# Shaping a nanobody against a Fusobacterium thioredoxin family protein

The target, a thioredoxin family protein from Fusobacterium: MWFKKKENCCSKTVSDSKITIHKKGIYVLGTGCTKCNLLEENMKQALTNLNIKEEIFHITDFDTIIKMGIISTPALIIDYKVVSSGNVLNKDECISLIKKQRGLQ

The starting nanobody: QVQLQESGGGLVQAGGSLRLSCAASGSIESFFYMGWYRQAPGKQRELVAVISSKASLYADSVKGRFTISRDNAKNTVYLQMDSLRPEDTAVYYCNARDKDYYNVEYWGQGTQVTVSS

Predicted complex (target, then binder):
Amino acid sequence: MWFKKKENCCSKTVSDSKITIHKKGIYVLGTGCTKCNLLEENMKQALTNLNIKEEIFHITDFDTIIKMGIISTPALIIDYKVVSSGNVLNKDECISLIKKQRGLQ
Amino acid sequence: QVQLQESGGGLVQAGGSLRLSCAASGSIESFFYMGWYRQAPGKQRELVAVISSKASLYADSVKGRFTISRDNAKNTVYLQMDSLRPEDTAVYYCNARDKDYYNVEYWGQGTQVTVSS
Repeated sequence: MWFKKKENCCSKTVSDSKITIHKKGIYVLGTGCTKCNLLEENMKQALTNLNIKEEIFHITDFDTIIKMGIISTPALIIDYKVVSSGNVLNKDECISLIKKQRGLQ
Repeated sequence: QVQLQESGGGLVQAGGSLRLSCAASGSIESFFYMGWYRQAPGKQRELVAVISSKASLYADSVKGRFTISRDNAKNTVYLQMDSLRPEDTAVYYCNARDKDYYNVEYWGQGTQVTVSS
């Protein structure tokens, strides 16, 4: 019986510290495949609910994540601010954080 | 299952130095990071330092006095503790976070560090 490899979060995500450090946007940080994927999916649903068309960037390189002062993953950055770490937010929580950080209502 | 074994704790005078070691039963390249936490009596466990492949992060209270390092060939992480203070007295725990799908965390049994004034 073959067990599933758990490397998907590390191999397929866009991670470029130059992009995340210098560009305003929404970033999911982390290398945990299950939790990272769920957070990203919940964020996509939140953006759709808010009628926002925006890509979510991933940072998967843990050296970069540690240099940002973050060890609790998955973490979420919206517009240069760490708004969550160590938790997988549900859709409604994601909506609330996007609204708060971007001054929407 | 990975086992982590701390060593190097003990009694030291204020201003002194200790070096803690954490040996892993498997390759430490399989972890996102390894690190050290500490817990003083009656207090919550707190982060001391963490090291990934090429980066480290320190708690403000130990920055400039403690140095974390790793030796992949020996599957061991070290904490060099210099300029020790009585408030550094605690049980020090090694910790590691696996790269696997579940990101399992492993903890050692702890090693006592006591800094006398």

The site combines a helical patch, where the target's hydrophobic F62 and I66 flank the acidic D63, with loops around T31 and I71. From the binder's CDR1, F32 and Y33 lean on target F62. CDR2 hydrogen-bonds to D63 and covers I66, while framework residue L47 rests on target I71. In CDR3, R97 hydrogen-bonds to target T73.

All structures and outcomes here are computed from models of the complex, not measured. Numbering is sequential along each chain and follows no antibody scheme. Each round makes substitutions in the best binder so far, called the reference.

## CDR3 and the edge of the hydrophobic patch

Round 1 changes Y to L at position 33 in CDR1, with Y to H at position 102 and N to D at position 103 in CDR3. Predicted binding is about the same, so the starting design remains the reference. L33 extends from target F62 to I66 and I71, H102 hydrogen-bonds to the target's G32 backbone, and D103 forms a salt bridge with K35. Losses elsewhere may offset these gains, including binder V50's contact with I71 and R97's bond to the T73 side chain.

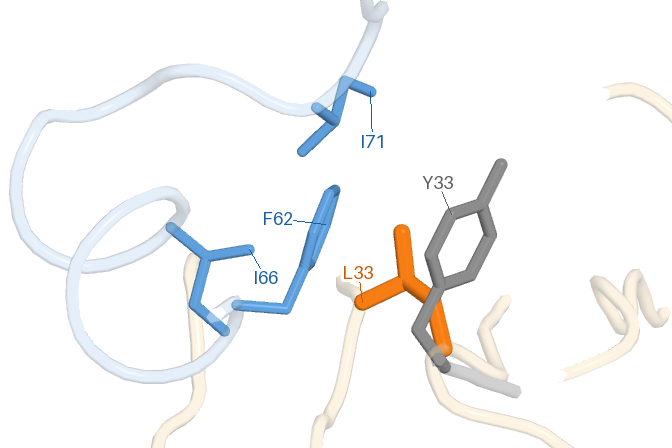
Y to L at position 33, with the old side chain in gray, the new one in orange and target F62, I66 and I71 in blue. Each close-up shows one of several predicted models, with close polar atoms joined by dashes; a bond that most other predictions lack is treated as absent in the text.

## CDR2 and the helical patch

Round 2 changes S to M at position 56 and L to I at position 57 in CDR2, plus R to I at position 97. The predicted effect is strongly negative. No reliable complex emerges, so only the old contacts offer clues. L57 lies against target G69, and R97 makes hydrogen bonds to T73 that an isoleucine side chain cannot supply.

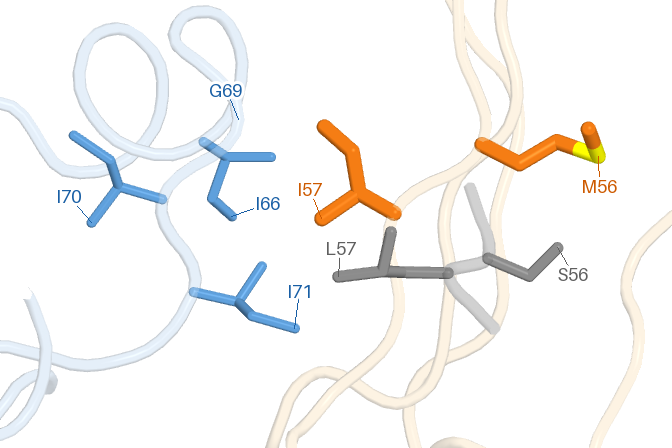
L to I at position 57 and S to M at position 56, near target I66, G69 and I71.

Round 3 tries F to S at position 32, V to I at position 50 and D to Q at position 100. This is expected to be a much weaker binder, and its placement is uncertain. The ring covering target T31 and F62 disappears, and a larger side chain must fit where V50 meets I66 and I71. Binder D100 has no stable contact to lose, but the cause remains unresolved.

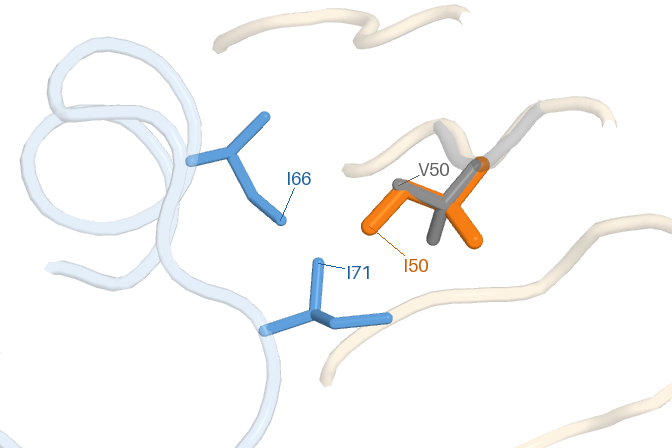
V to I at position 50, laid onto the reference pose beside target I66 and I71.

Round 4 changes S to H at position 53, K to R at position 54 and R to S at position 97. The predicted effect is negative, with no dependable pose. Binder residues 53 and 54 bond to target D63 through their backbones, which new side chains could in principle preserve. Serine at 97, however, is probably too short to reach T73.

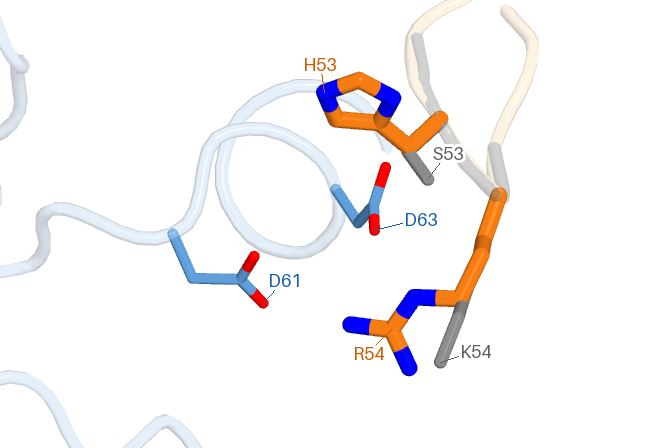
K to R at position 54 and S to H at position 53, overlaid on the reference pose near target D61 and D63.

## Between target T31 and F62

Round 5 combines F to G at position 32, Y to H at position 102 and N to D at position 103. The result is expected to be a much stronger binder and becomes the reference.

The binder shifts, and position 102, previously without a lasting contact, settles against target G30, T31 and F62. H102 bonds to T31 backbone to backbone, while its ring, which can both donate and accept hydrogen bonds, engages the T31 backbone and T73. D103 meets target C33, and R97 trades its bond to the T73 side chain for contact with F62. Round 1 has the same CDR3 substitutions without this arrangement, which suggests that removing the binder's F32 ring helps histidine settle in.

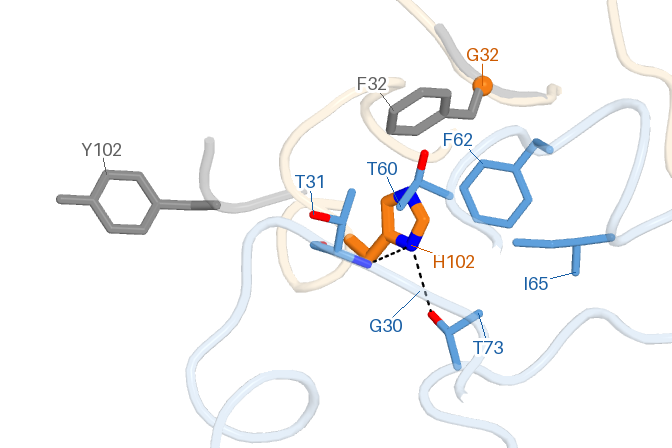
Y to H at position 102 and F to G at position 32, with the old binder laid onto the new pose near target G30, T31, F62 and T73.

Round 6 changes S to R at position 30, Y to D at position 101 and H to P at position 102. The predicted effect is large and negative. Proline has neither a backbone NH nor a polar ring, and it retains only packing against target T31. D101 loses the tyrosine's contact with target G32, while binder position 30 stays unengaged. The missing histidine bonds are a plausible cause.

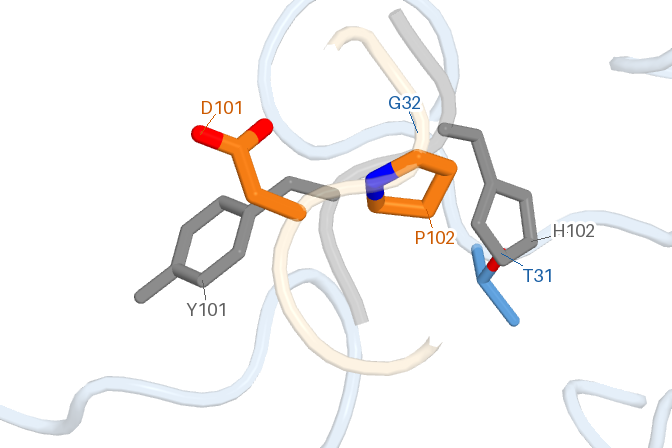
H to P at position 102 and Y to D at position 101, with the old binder laid onto the new pose beside target T31 and G32.

Round 7 brings Y to I at position 33, S to N at position 52 and D to W at position 103. A much weaker binder is expected, and it cannot be placed reliably. In the reference, Y33 spans target F62, I66 and I71, S52 bonds to D63, and D103 touches C33. Changing shape at any of these spots could spoil the fit.

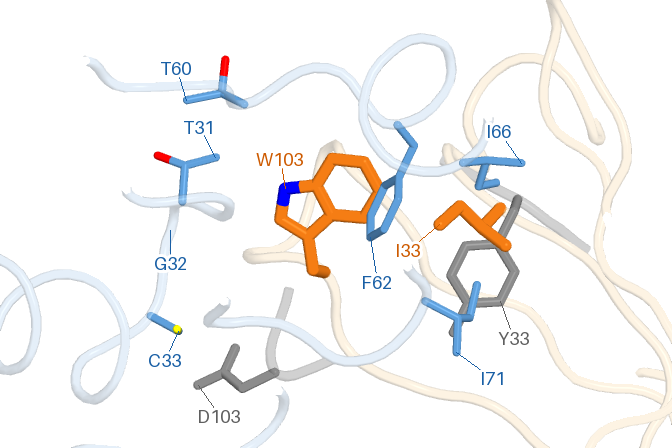
Y to I at position 33 and D to W at position 103, overlaid on the reference pose near target C33, F62, I66 and I71.

Round 8 changes G to V at position 32, L to I at position 57 and H to Q at position 102. The predicted effect is strongly negative, leaving no trustworthy pose. Glutamine can hydrogen-bond but lacks the flat ring that histidine sets against target F62, and valine adds bulk nearby. Either could matter, as could the altered branching beside target G69.

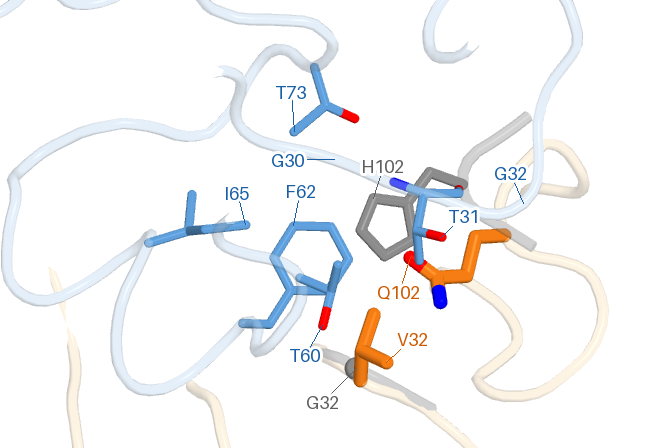
H to Q at position 102 and G to V at position 32, laid onto the reference pose near target G30, T31, F62 and T73.

Round 9 tries G to Y at position 32, H to Y at position 102 and D to N at position 103. This design is expected to be a much weaker binder. It nearly reverses round 5: an aromatic residue at binder position 32 again covers target T31 and F62, while Y102 has no persistent contact. A new hydrogen bond from N103 to T31 apparently cannot compensate.

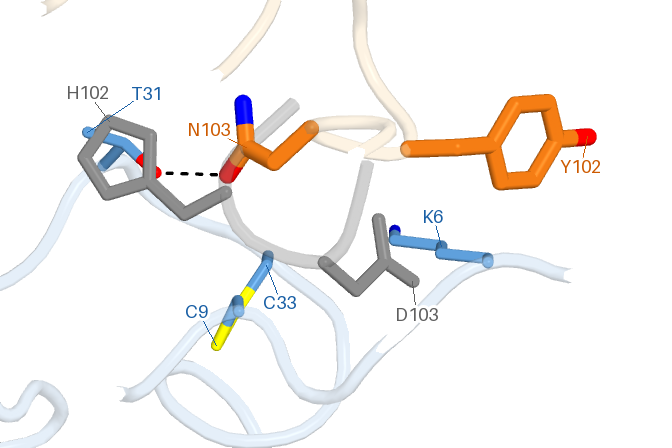
H to Y at position 102 and D to N at position 103, with the old binder laid onto the new pose near target T31 and C33.

## Target F62 and the neighboring loops

Round 10 changes S to R at position 30, Y to L at position 33 and Y to H at position 101. The predicted effect is positive, and this design becomes the reference.

L33 keeps hydrophobic contact with target F62 and I66 but releases I71. In the shifted pose, R97 bonds to the I71 backbone and the T73 side chain, perhaps because leucine leaves it more room. H101 replaces simple packing on target G32 with a hydrogen bond to its backbone. R30 is carried along without a stable contact, and no single substitution can take the credit.

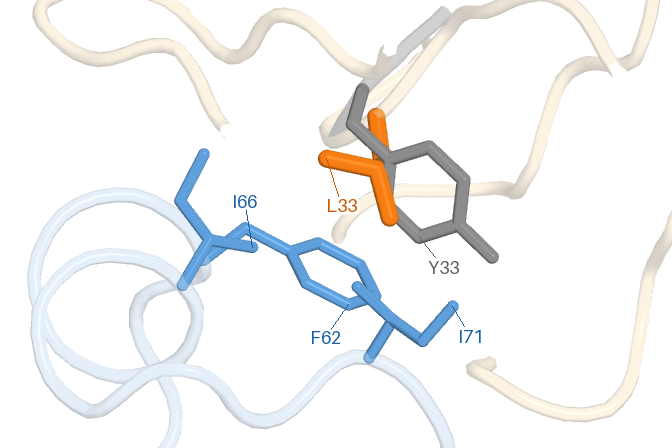
Y to L at position 33, beside target F62, I66 and I71.

Round 11 makes G to R at position 32, D to S at position 103 and V to T at position 104. A much weaker binder is expected. R32 lies across target T31 and F62, and binder S52 and R97 both lose contact with F62, consistent with crowding. S103 lets go of target C33, while position 104 remains unengaged.

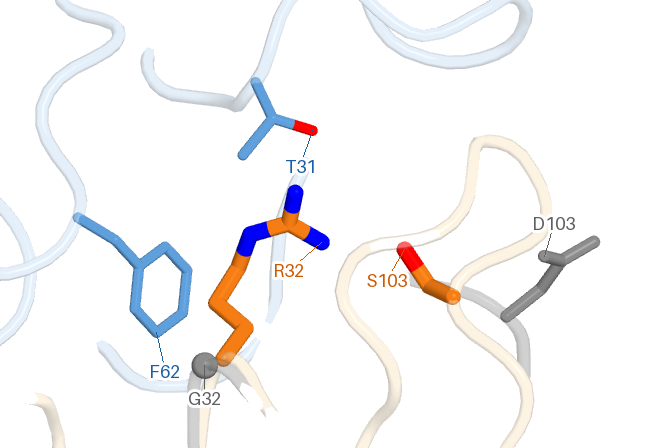
G to R at position 32 and D to S at position 103, with the old binder laid onto the new pose beside target T31 and F62.

Round 12 changes G to F at position 32, H to Y at position 101 and E to Q at position 105. The predicted effect is strongly negative. With phenylalanine back on target F62, R97 loses that contact and its bond to the T73 side chain. H102 stays engaged but slips off target G30. Y101 also gives up the bond to target G32, so bulk at binder position 32 may be only part of the problem. Neither residue at 105 holds a contact.

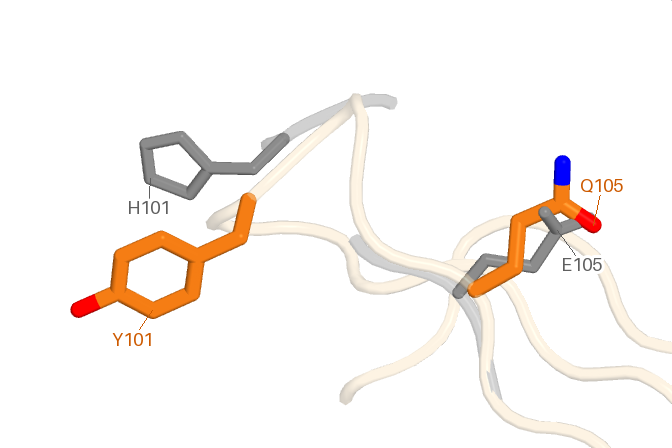
H to Y at position 101 and E to Q at position 105, with the old binder laid onto the new pose.

Round 13 tries S to A at position 56, H to D at position 101 and V to T at position 104. The variant is expected to be a weaker binder. D101 touches target G32 without a hydrogen bond, possibly because aspartate's side chain cannot donate one. H102 loses its side-chain bond to the T31 backbone, and added packing on target T73 and K35 seems not to repay the losses. Contacts at binder positions 56 and 104 remain minimal.

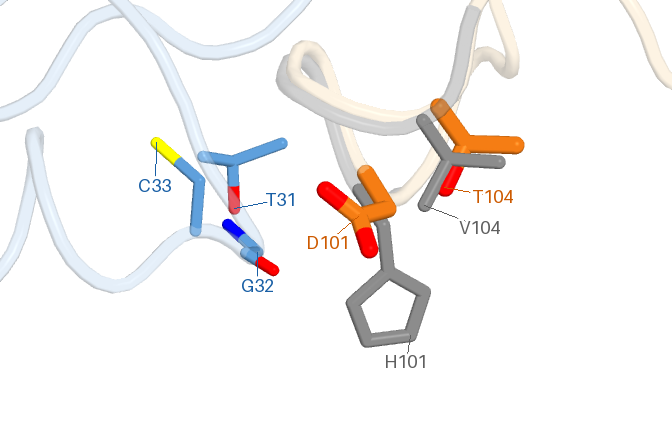
H to D at position 101 and V to T at position 104, near target T31, G32 and C33.

Round 14 changes L to R at position 33, S to Y at position 56 and D to N at position 103. Here the predicted effect is negative. R33 preserves packing on target F62 and I66 and bonds to the I71 backbone, while R97 loses its bonds to I71 and T73. The arginines may be competing for the same partner. Y56 only grazes target I66, and N103 still meets C33.

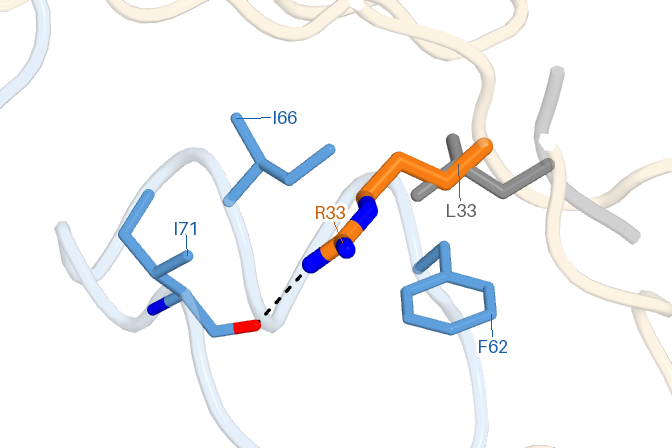
L to R at position 33, with target F62, I66 and I71.

Round 15 combines L to Y at position 33, H to D at position 101 and D to G at position 103. It is expected to give a much weaker binder. Tyrosine covers target F62 and I66 as leucine does, but R97 loses F62 and the I71 backbone. Meanwhile, D101 and G103 disengage from target G32 and C33, and H102 leaves G30, suggesting a looser hold on that whole loop.

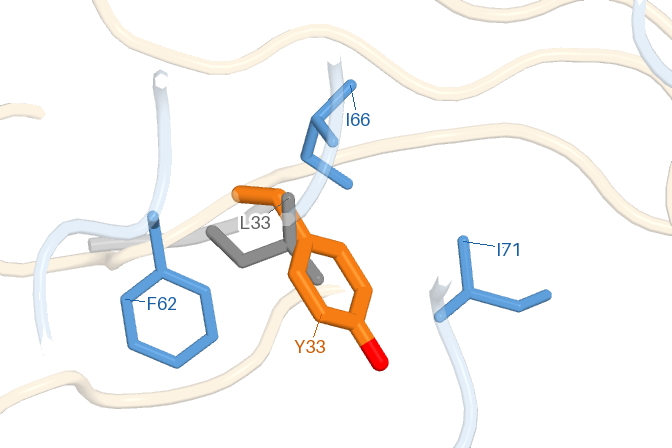
L to Y at position 33, against target F62, I66 and I71.

## Around target D63 and T73

Round 16 changes S to F at position 52, A to Y at position 55 and H to L at position 102. The predicted effect is large and negative, and no convincing complex forms. Aromatic rings may not fit where the small S52 and A55 sit against target D63, I66 and K67. Phenylalanine and leucine also lack the polar groups that bond to target D63, T31 and T73.

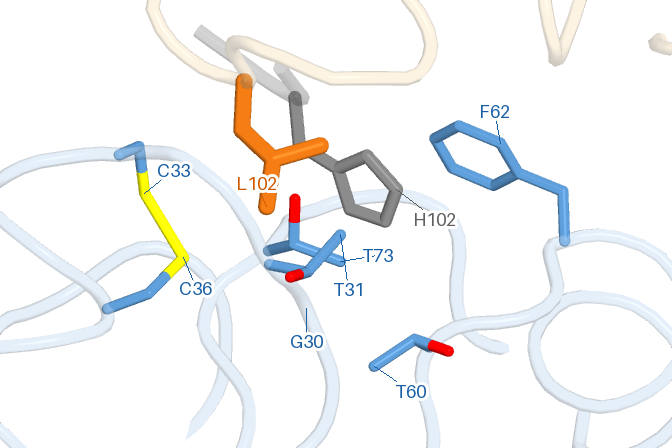
H to L at position 102, overlaid on the reference pose near target G30, T31, F62 and T73.

Round 17 tries L to I at position 33, R to V at position 97 and D to L at position 103. A much weaker binder is expected, with its pose unresolved. Valine cannot reproduce arginine's bonds to target I71 and T73, though the altered shape beside F62 and the lost charge beside C33 may contribute too.

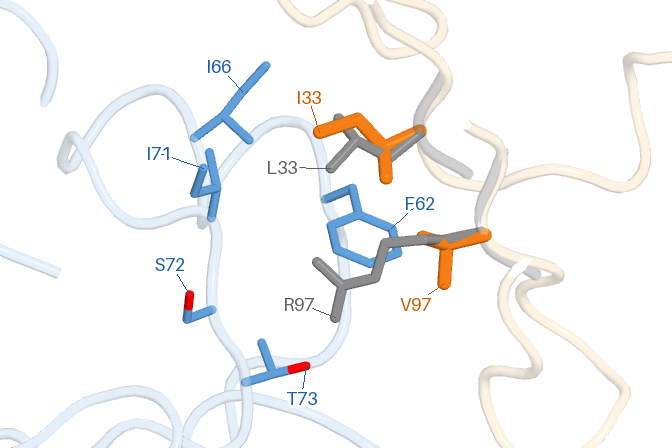
R to V at position 97 and L to I at position 33, laid onto the reference pose near target F62, I66, I71 and T73.

## The whole interface

The best design overall comes from round 10 and carries the substitutions of rounds 5 and 10. It is expected to be a much stronger binder than the start, with moderate confidence in its modeled interface.

Its sequence: QVQLQESGGGLVQAGGSLRLSCAASGSIERFGLMGWYRQAPGKQRELVAVISSKASLYADSVKGRFTISRDNAKNTVYLQMDSLRPEDTAVYYCNARDKDHHDVEYWGQGTQVTVSS

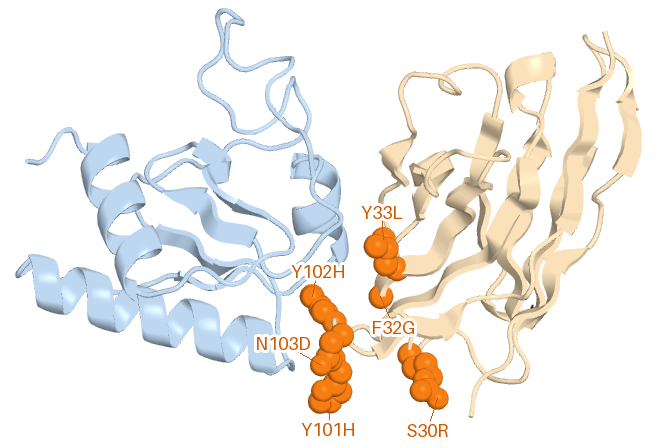
The final complex, with the target in pale blue, the binder in pale orange and side chains that differ from the start as orange spheres.

The predictions favor a binder that surrounds target F62 while hydrogen-bonding to the loops beside it. In CDR3, that means histidine at 102 for target T31 and T73, histidine at 101 for the G32 backbone, aspartate at 103 beside C33, and a long hydrogen-bond donor, arginine, at 97. In CDR1, they favor glycine at 32 and a moderately sized hydrophobic residue, leucine, at 33. The binder's small S52 and A55 fit close to the helix, the backbone at 53 and 54 holds target D63, and L47 and L57 cover target I71, I66 and G69.

The predictions disfavor restoring bulk at binder position 32, crowding CDR2, or replacing R97 or H102. Because the substitutions come in groups, these preferences are best read as a combination of residues that fit together.